# Fitting a two-helix minibinder to an HxlR-type protein

A tryptophan sits in a loop at one edge of this binding site, offering a broad aromatic face beside a surface built mostly from helices. It belongs to our target, an HTH hxlR-type domain-containing protein from Ktedonobacterales. The binder is a 67-residue miniprotein that touches it with two helices.

The target sequence, which may be one domain of the protein: METGELFRKIAGSDVWSTRCPSRRLLDLIADKWTMLVIVALADGPRHYSQLKRDVSGISHKMLSQTLQRLEKQCFVTRTVYPTVPPRVEYALTALAQTLLPTLCALIEWAQTHAVEFPMLEEEAK

The starting binder: SRERRIKETFLAIQEGMEQFLQAIIREIEAASDEGDEEANRGLDFLRRYLDKVQESIADVREMLANL

This is the structural model for those sequences.
């Protein structure tokens, strides 16, 4: 199915509803802090302090809010280790792990189709 | 550094999303009439989502430039 045909079908559906799972996912990953945290967790679990350093510039409040949202949406699991001080570890769920290949495919699609859409080939330097 | 790699990976993803959204918007605009209410609703959503994606790209590019 060609891209324009696909989106014409989607535009005629209820996908734009805030109750639609696809819309909720798109809204979730549109946030820069959400996507930066997901990328930071892509290659394995991280402690809270590691995430705070990995996503430099994020406040404690924003990181906590972002992790809470991701946990609520079943994208992240939170594990507390009874060390001194206690260590909290975050990891992508198996469900969230299935999203990563889709994101890679998007990158590959854009690279492959850049020549068909010359305006999309502008240099970023 | 790991901070840099995370931001570069983010940009690759979001720039791909930007290109995808731009292509879809063009296809819908070319194939639809001004009176197509469902297409217009879809375009409004896609344009607003594109704006958010472009803002995130600009923000993270600035962060990366300051590393």
């Amino acid at each position: 199915m060609e891209t324009g045909e696909l989106f014409r079908k989607i535009a005629g559906s209820d996908v734009w509803s805030t109750r639609c799972p696809s819309r909720r996912l798109l809204d979730l990953i549109a946030d820069k802090w959400t996507m930066l945290v997901i990328v930071a967790l892509a290659d394995g679990p991280r402690h809270y302090s590691q995430l705070k350093r990995d996503v430099s510039g994020i406040s404690h409040k924003m990181l906590s809010q972002t992790l809470q949202r991701l946990e609520k949406q079943c994208f992240v699991t939170r594990t507390v280790y009874p060390t001194v001080p206690p260590r909290v570890e975050y990891a992508l769920t198996a469900l969230a792990q299935t999203l990563l290949p889709t994101l890679c495919a998007l990158i590959e699609w854009a690279q492959t189709h850049a020549v068909e859409f010359p305006m999309l080939e502008e240099e970023a330097k | 550094s790991r901070e840099r790699r995370i931001k570069e990976t983010f940009l690759a993803i979001q720039e791909g999303m930007e290109q995808f959204l731009q292509a879809i918007i063009r296809e819908i605009e070319a194939a639809s009439d001004e009176g197509d209410e469902e297409a217009n609703r879809g375009l409004d959503f896609l344009r607003r989502y594109l704006d958010k994606v472009q803002e995130s790209i600009a923000d993270v590019r600035e962060m990366l430039a300051n590393l």

All structures here, and every shift in binding, come from computation, with no measurement to confirm them. In each step, a script makes one or two changes to the running best, and the variant is compared with that design.

## Along the first helix

What happens when I13M and R26E are made together in the binder's first helix? The variant ranks far lower, and the starting design stays. Originally, Ile13 nestles among the target's Met35, Leu103 and Ile107, while Arg26 rests against target Met119. Afterwards the binder cannot be placed reliably. A flexible methionine may fill the hydrophobic patch less well than a branched isoleucine, or the charge reversal may be costly, but the pair cannot be separated.

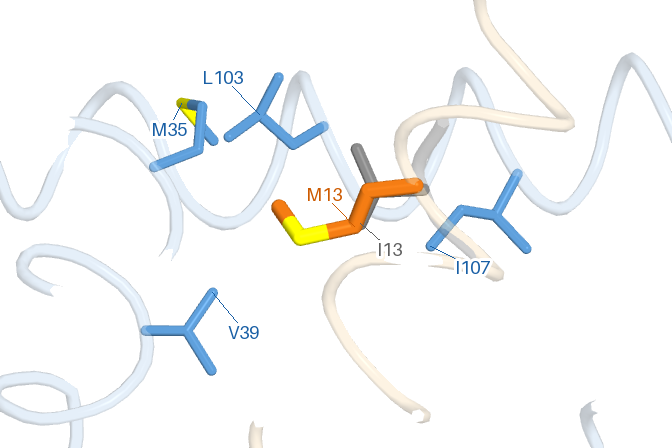
I13M near target Met35, Leu103 and Ile107, with the old side chain in gray, the new one in orange and target residues in blue. Dashes in these pictures mark polar contacts in a single prediction; the discussion ignores those that don't recur across predictions.

How does R2K, at the start of that helix, fare? Predicted binding is sharply reduced, so arginine remains. Binder Arg2 forms salt bridges with the target's Asp43 and Asp54 and a hydrogen bond to its Ala40 backbone, despite lying near the like-charged target Arg46. Lysine keeps the charge, yet yields no trustworthy model of the complex. With no new contacts to inspect, the cause is unclear.

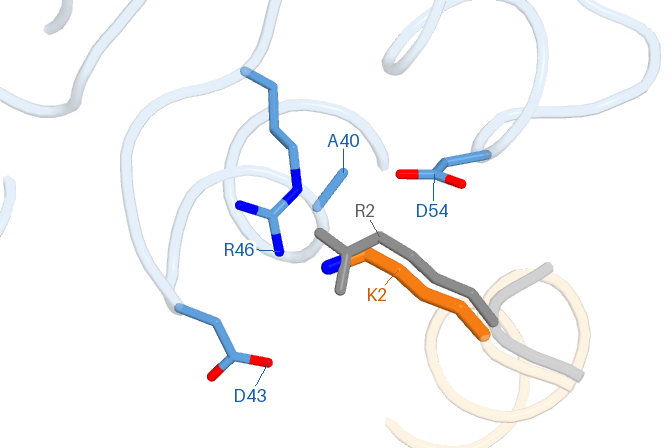
R2K beside target Ala40, Asp43, Arg46 and Asp54.

## Around the target's Trp16 and Asp27

What does F45Y do in the second helix? The modelled interface improves, and this becomes the running best. Binder Phe45 lies against the target's Trp16, Arg23 and Leu26. Tyrosine keeps Trp16 and Arg23, gives up Leu26 and reaches target Asp27 with a hydrogen bond. Elsewhere, binder Phe20 loses touch with target Phe7. The new hydroxyl is the likely benefit, since it suits a spot where an aromatic surface borders an acidic side chain.

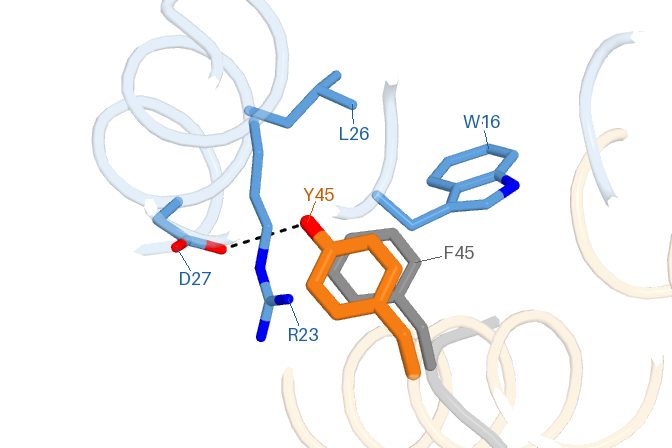
F45Y with target Trp16, Arg23, Leu26 and Asp27.

## The hydrophobic middle and its borders

What comes of two alanines in the first helix, G16A and E27A? The design is predicted to bind more tightly, and both are carried forward. Binder Gly16 only grazes the target's Leu106 and Ala110, whereas alanine settles against Leu106 and Ile107. Binder position 27 touches target Phe7 before and after. Meanwhile, binder Tyr49 moves its hydrogen bond from the target's Leu26 backbone to Asp27.

Alanine favors a helix more than glycine does and may fill a small gap here. Removing a charge beside Phe7 could help too, so neither change gets sole credit.

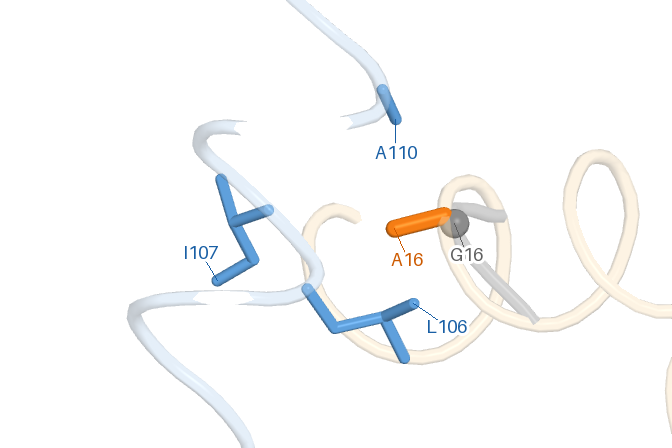
G16A next to target Leu106, Ile107 and Ala110.

How about Q19L, one turn past Ala16? Predicted binding is essentially unchanged, and glutamine stays. Binder Gln19 skims the target's Trp109, Ala110, Ala114 and Phe117. Leucine makes firmer contact with the two alanines, and binder Ala23 picks up target Phe117. The added packing brings no clear return, perhaps because it lies at the rim of the patch.

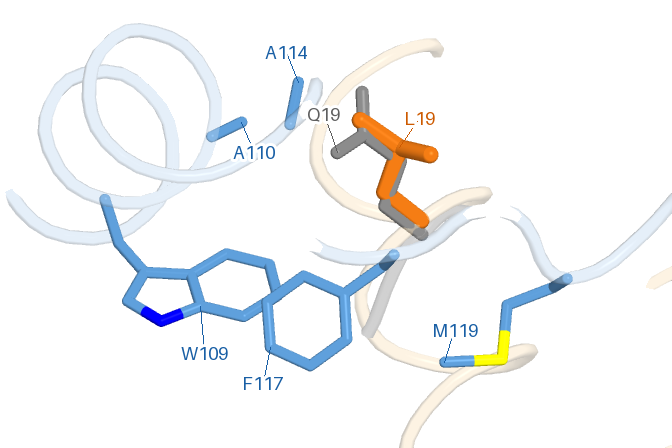
Q19L among target Trp109, Ala110, Ala114 and Phe117.

What is the effect of trimming a side chain with I6V? The variant ranks about level with the running best and is not adopted. Binder Ile6 touches the target's Val39, Ala40 and Asp54. Valine, one carbon smaller, no longer reaches the aspartate but keeps the nonpolar partners, which seem to be the ones that matter.

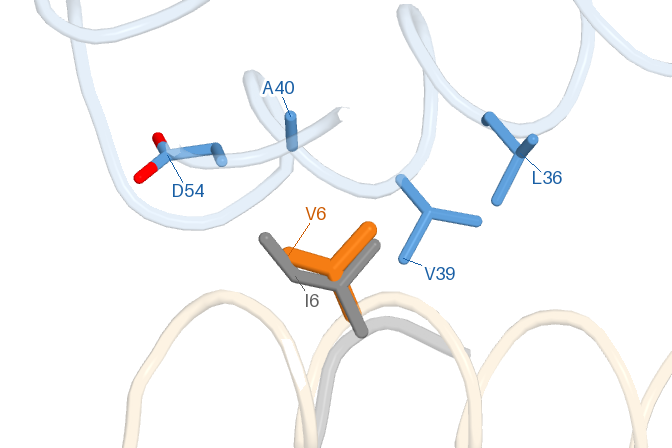
I6V beside target Leu36, Val39, Ala40 and Asp54.

Where does M17R, midway along the first helix, leave the design? It ranks far lower and is dropped. Binder Met17 leans on target Leu106, and with arginine there the binder has no dependable position on the target. A plausible reason is that a charged group would have to shed water to enter these hydrophobic surroundings, with little to compensate.

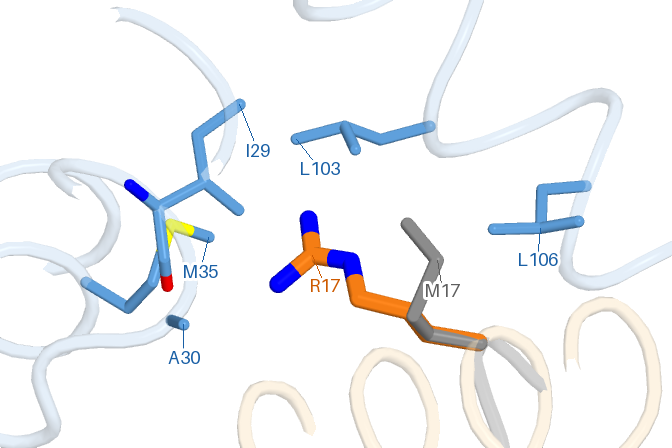
M17R laid onto the earlier design's pose, near target Ile29, Met35, Leu103 and Leu106.

## Beside the target's Leu26 and Ala30

What does Y49L bring to the second helix? Predicted binding is improved, making this the new running best. Binder Tyr49 touches the target's Leu26, Asp27 and Ala30 and donates a hydrogen bond to Asp27. Leucine keeps just the nonpolar partners, Leu26 and Ala30. In this model, binder Tyr45 hydrogen-bonds to both Asp27 and the target's Arg23 backbone, and binder Glu3 comes against target Ser56.

The two tyrosines may have been crowding the same aspartate. Giving up a hydrogen bond can pay if a neighbor is better placed to make it.

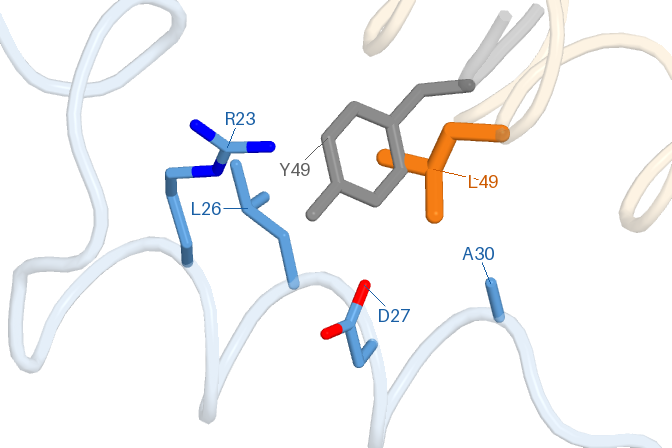
Y49L with target Arg23, Leu26, Asp27 and Ala30.

## The ends and edges of the interface

How does a neutral residue at position 2, R2N, compare? The ranking hardly moves, and Arg2 is retained. Asparagine gives up the salt bridges to the target's Asp43 and Asp54 and the bond to its Ala40 backbone, merely touching Asp54. Binder Arg5 now sits near the like-charged target Arg46. Arginine's polar network therefore looks dispensable, and its loss cannot by itself explain the lysine result.

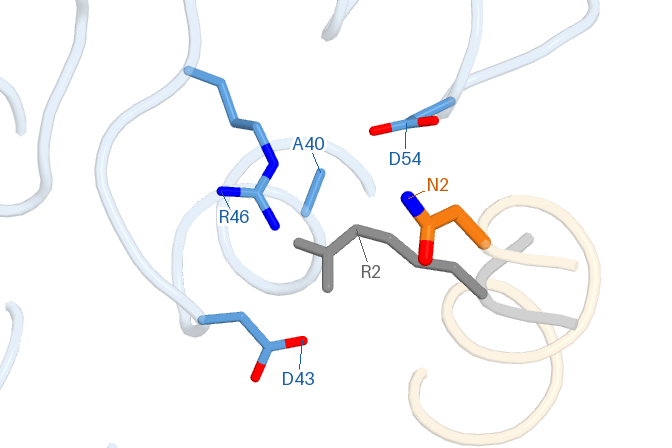
R2N near target Ala40, Asp43, Arg46 and Asp54.

What about L67I, at the binder's very last residue? Predicted binding stays about the same, so leucine remains. Leu67 only brushes target Ser56, and isoleucine has no consistent partner. Binder Met17 gains a contact with target Leu26, but swapping similar side chains at this loose end appears to matter little.

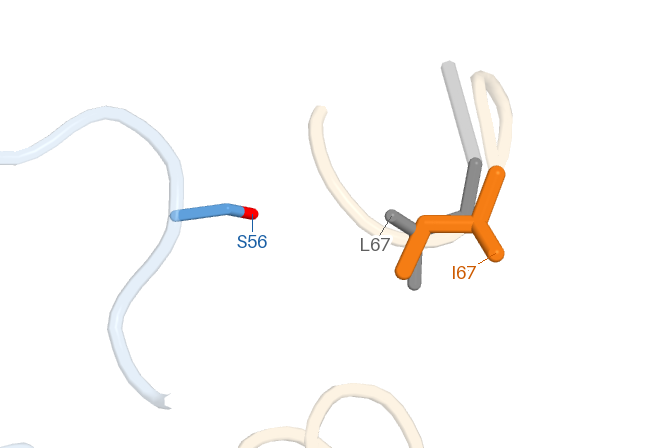
L67I near target Ser56.

Back on the first helix, what follows from A23V? The modelled interface is neither better nor worse, and the change is left behind. Binder Ala23 touches target Phe7, while valine meets the target's Phe117 and Leu120 instead. Binder Gln19 also gains target Ala114, and binder Glu38 gains target Gly12. One hydrophobic contact seems to be traded for others of similar worth.

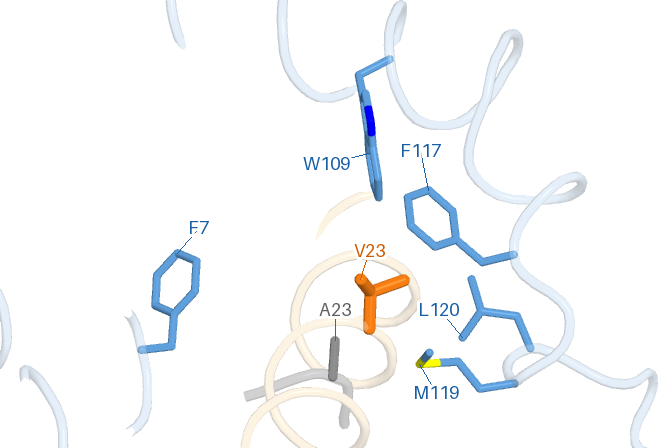
A23V among target Phe7, Trp109, Phe117 and Leu120.

What if R2N is combined with E3Q? The pair ranks about the same, and neither is kept. Binder Asn2 again only touches target Asp54, leaving binder Arg5 near target Arg46. Binder Glu3 hydrogen-bonds to target Ser56; glutamine bonds to the target's Arg53 backbone instead, while touching Asp54 and Ser56. This end of the helix apparently accepts several polar arrangements.

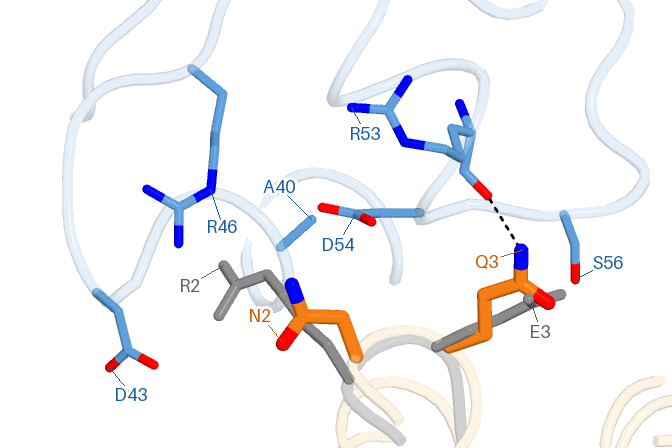
R2N and E3Q beside target Asp43, Arg46, Arg53, Asp54 and Ser56.

How does the charge reversal K7E turn out? Predicted binding is largely unchanged, and lysine stays. Binder Lys7 hydrogen-bonds to target Ser56, which glutamate scarcely reaches. Binder Glu3 also stops packing on that serine, while binder Met63 shifts toward it from target Trp33. The lost bond may be worth little because water can stand in for it.

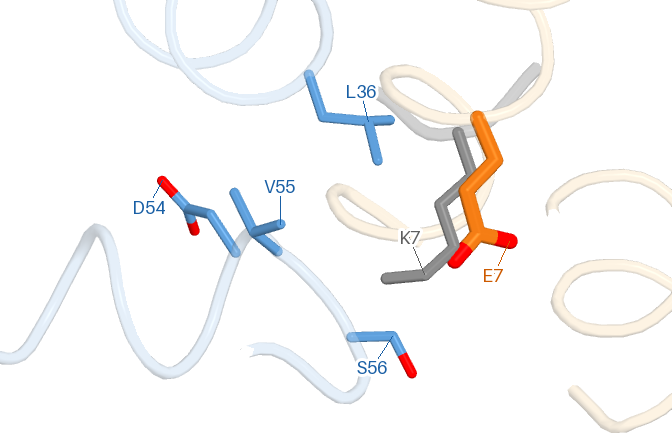
K7E near target Asp54, Val55 and Ser56.

What does I6V do now that the running best carries Leu49? It again ranks about level and is set aside. Valine holds the target's Val39 and Ala40 and lets go of Asp54, as before. Binder Lys7 gains a bond to the target's Ser56 backbone, and binder Ala31 touches target Arg8, without any overall benefit.

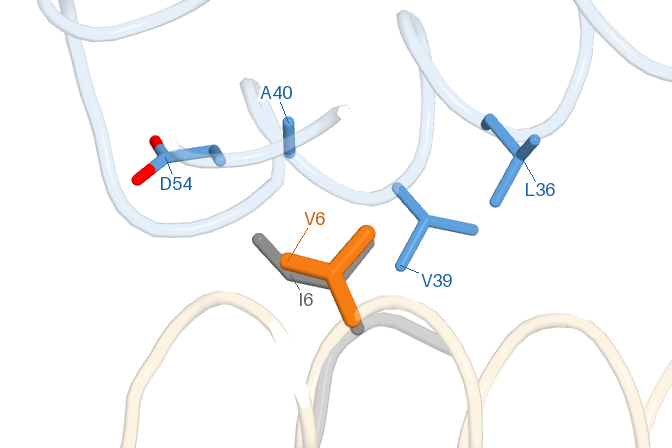
I6V in the Leu49 design, with target Val39, Ala40 and Asp54.

## Around the target's Ala30 and Lys32

What happens with Q14K in the first helix and E38T in the second? The variant is predicted to bind much more weakly and is discarded. Binder Gln14 hovers by the target's Ile29, Ala30 and Met35. Lysine presses against Ala30 and Met35 and hydrogen-bonds to the backbones of Ile29 and Ala30. Threonine removes binder Glu38's like-charge encounter with target Asp14 and finds no stable partner.

Those sound like gains, but binder Ile13 loses target Met35, binder Val53 loses target Ala30, and binder Ser56 loses target Lys32. Lysine may be displacing its neighbors, though E38T could share the blame.

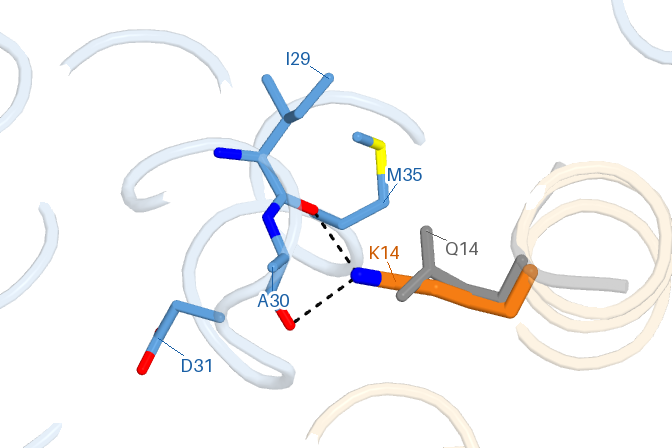
Q14K with target Ile29, Ala30, Asp31 and Met35.

How do F10D and Q14F perform together? The modelled interface deteriorates, and the running best stands. Binder Phe10 covers the target's Lys32, Met35 and Leu36; aspartate retains only the last two, setting a charge against nonpolar side chains. The new Phe14 goes beyond glutamine's light touch to pack against target Ala30, Lys32 and Met35. The second helix also adjusts, with binder Leu49 leaving Ala30 and binder Ser56 bonding to that residue's backbone. Either change could account for the decline.

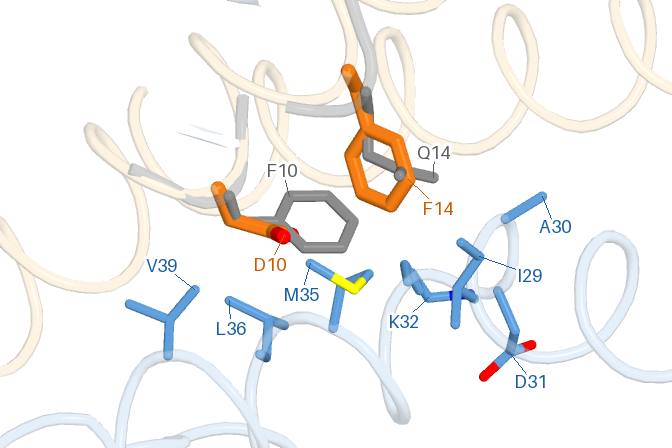
F10D and Q14F near target Ala30, Lys32, Met35 and Leu36.

And Q14L on its own? It ranks lower, so glutamine is kept. Leucine only grazes target Ile29, without even glutamine's slight reach to Ala30 and Met35. Binder Ile13 loses target Met35, Leu49 loses target Ala30, and Lys52 loses target Asp31, while binder Ser56 again bonds to the Ala30 backbone. Every replacement at position 14 coincides with lost packing nearby, suggesting that glutamine lets both helices seat well despite touching little itself.

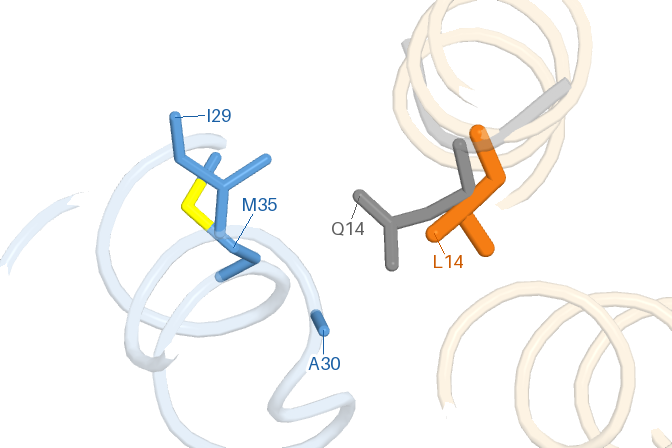
Q14L beside target Ile29, Ala30 and Met35.

What does D59L do, late in the second helix? Predicted binding is greatly reduced, and aspartate stays. Binder Asp59 forms a salt bridge with target Lys32. Leucine can touch the lysine but cannot balance its charge. Binder Val60 also loses Lys32, Met63 loses target Trp33, and Lys52 loses target Asp31. The salt bridge probably holds this stretch of helix in place.

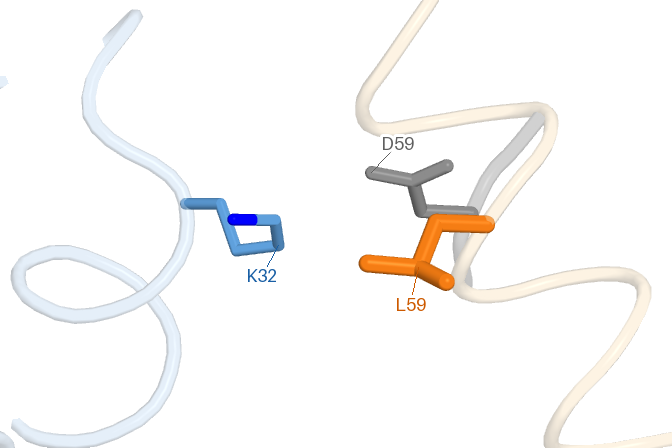
D59L facing target Lys32.

## Back at the target's Trp16

What results from G42E, early in the second helix? The ranking is about the same, and the change is not taken up. Binder Gly42 hardly meets target Trp16, whereas glutamate lies against it; binder Met17 also gains target Leu26. There is room for a side chain here, but any packing benefit may be offset by placing a charge beside the ring.

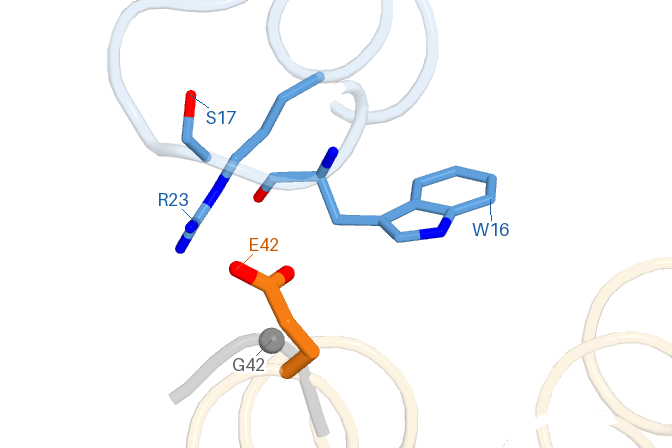
G42E near target Trp16, Ser17 and Arg23.

## The whole interface

The overall best is the design from the Y49L step, which carries G16A, E27A, F45Y and Y49L. It ranks far higher than the start, and its interface is predicted with confidence.

Its sequence: SRERRIKETFLAIQEAMEQFLQAIIRAIEAASDEGDEEANRGLDYLRRLLDKVQESIADVREMLANL

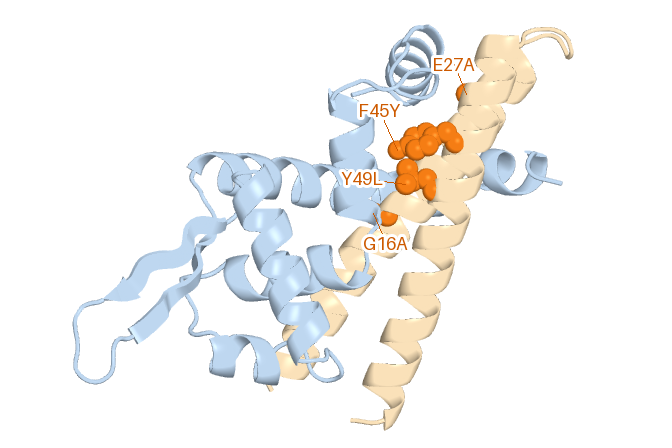
The final complex, with the target in pale blue, the binder in pale orange and side chains that differ from the start as orange spheres.

The predictions favor a nonpolar face on the binder's first helix. Phe10, Ile13, Met17 and Phe20 cover the target surface running from Met35 and Leu36 to Leu106, Ile107 and Trp109. Alanines at binder positions 16 and 27 are favored as a pair, and either isoleucine or valine serves at 6.

On the second helix, the models prefer tyrosine at 45, lying on target Trp16 and bonding to Asp27, with leucine at 49 against target Leu26 and Ala30. Aspartate at 59 supplies the counter-charge for target Lys32. Binder positions 3, 7, 19, 23, 42 and 67 tolerate the changes tried, with no predicted gain.

The computed results argue against a charged residue at binder position 17, lysine at 2, and leucine at 14 or 59. The paired changes also counsel caution with Phe10, Ile13, Arg26 and Glu38. Above all, they favor side chains that leave their neighbors well seated over those that simply add contacts of their own.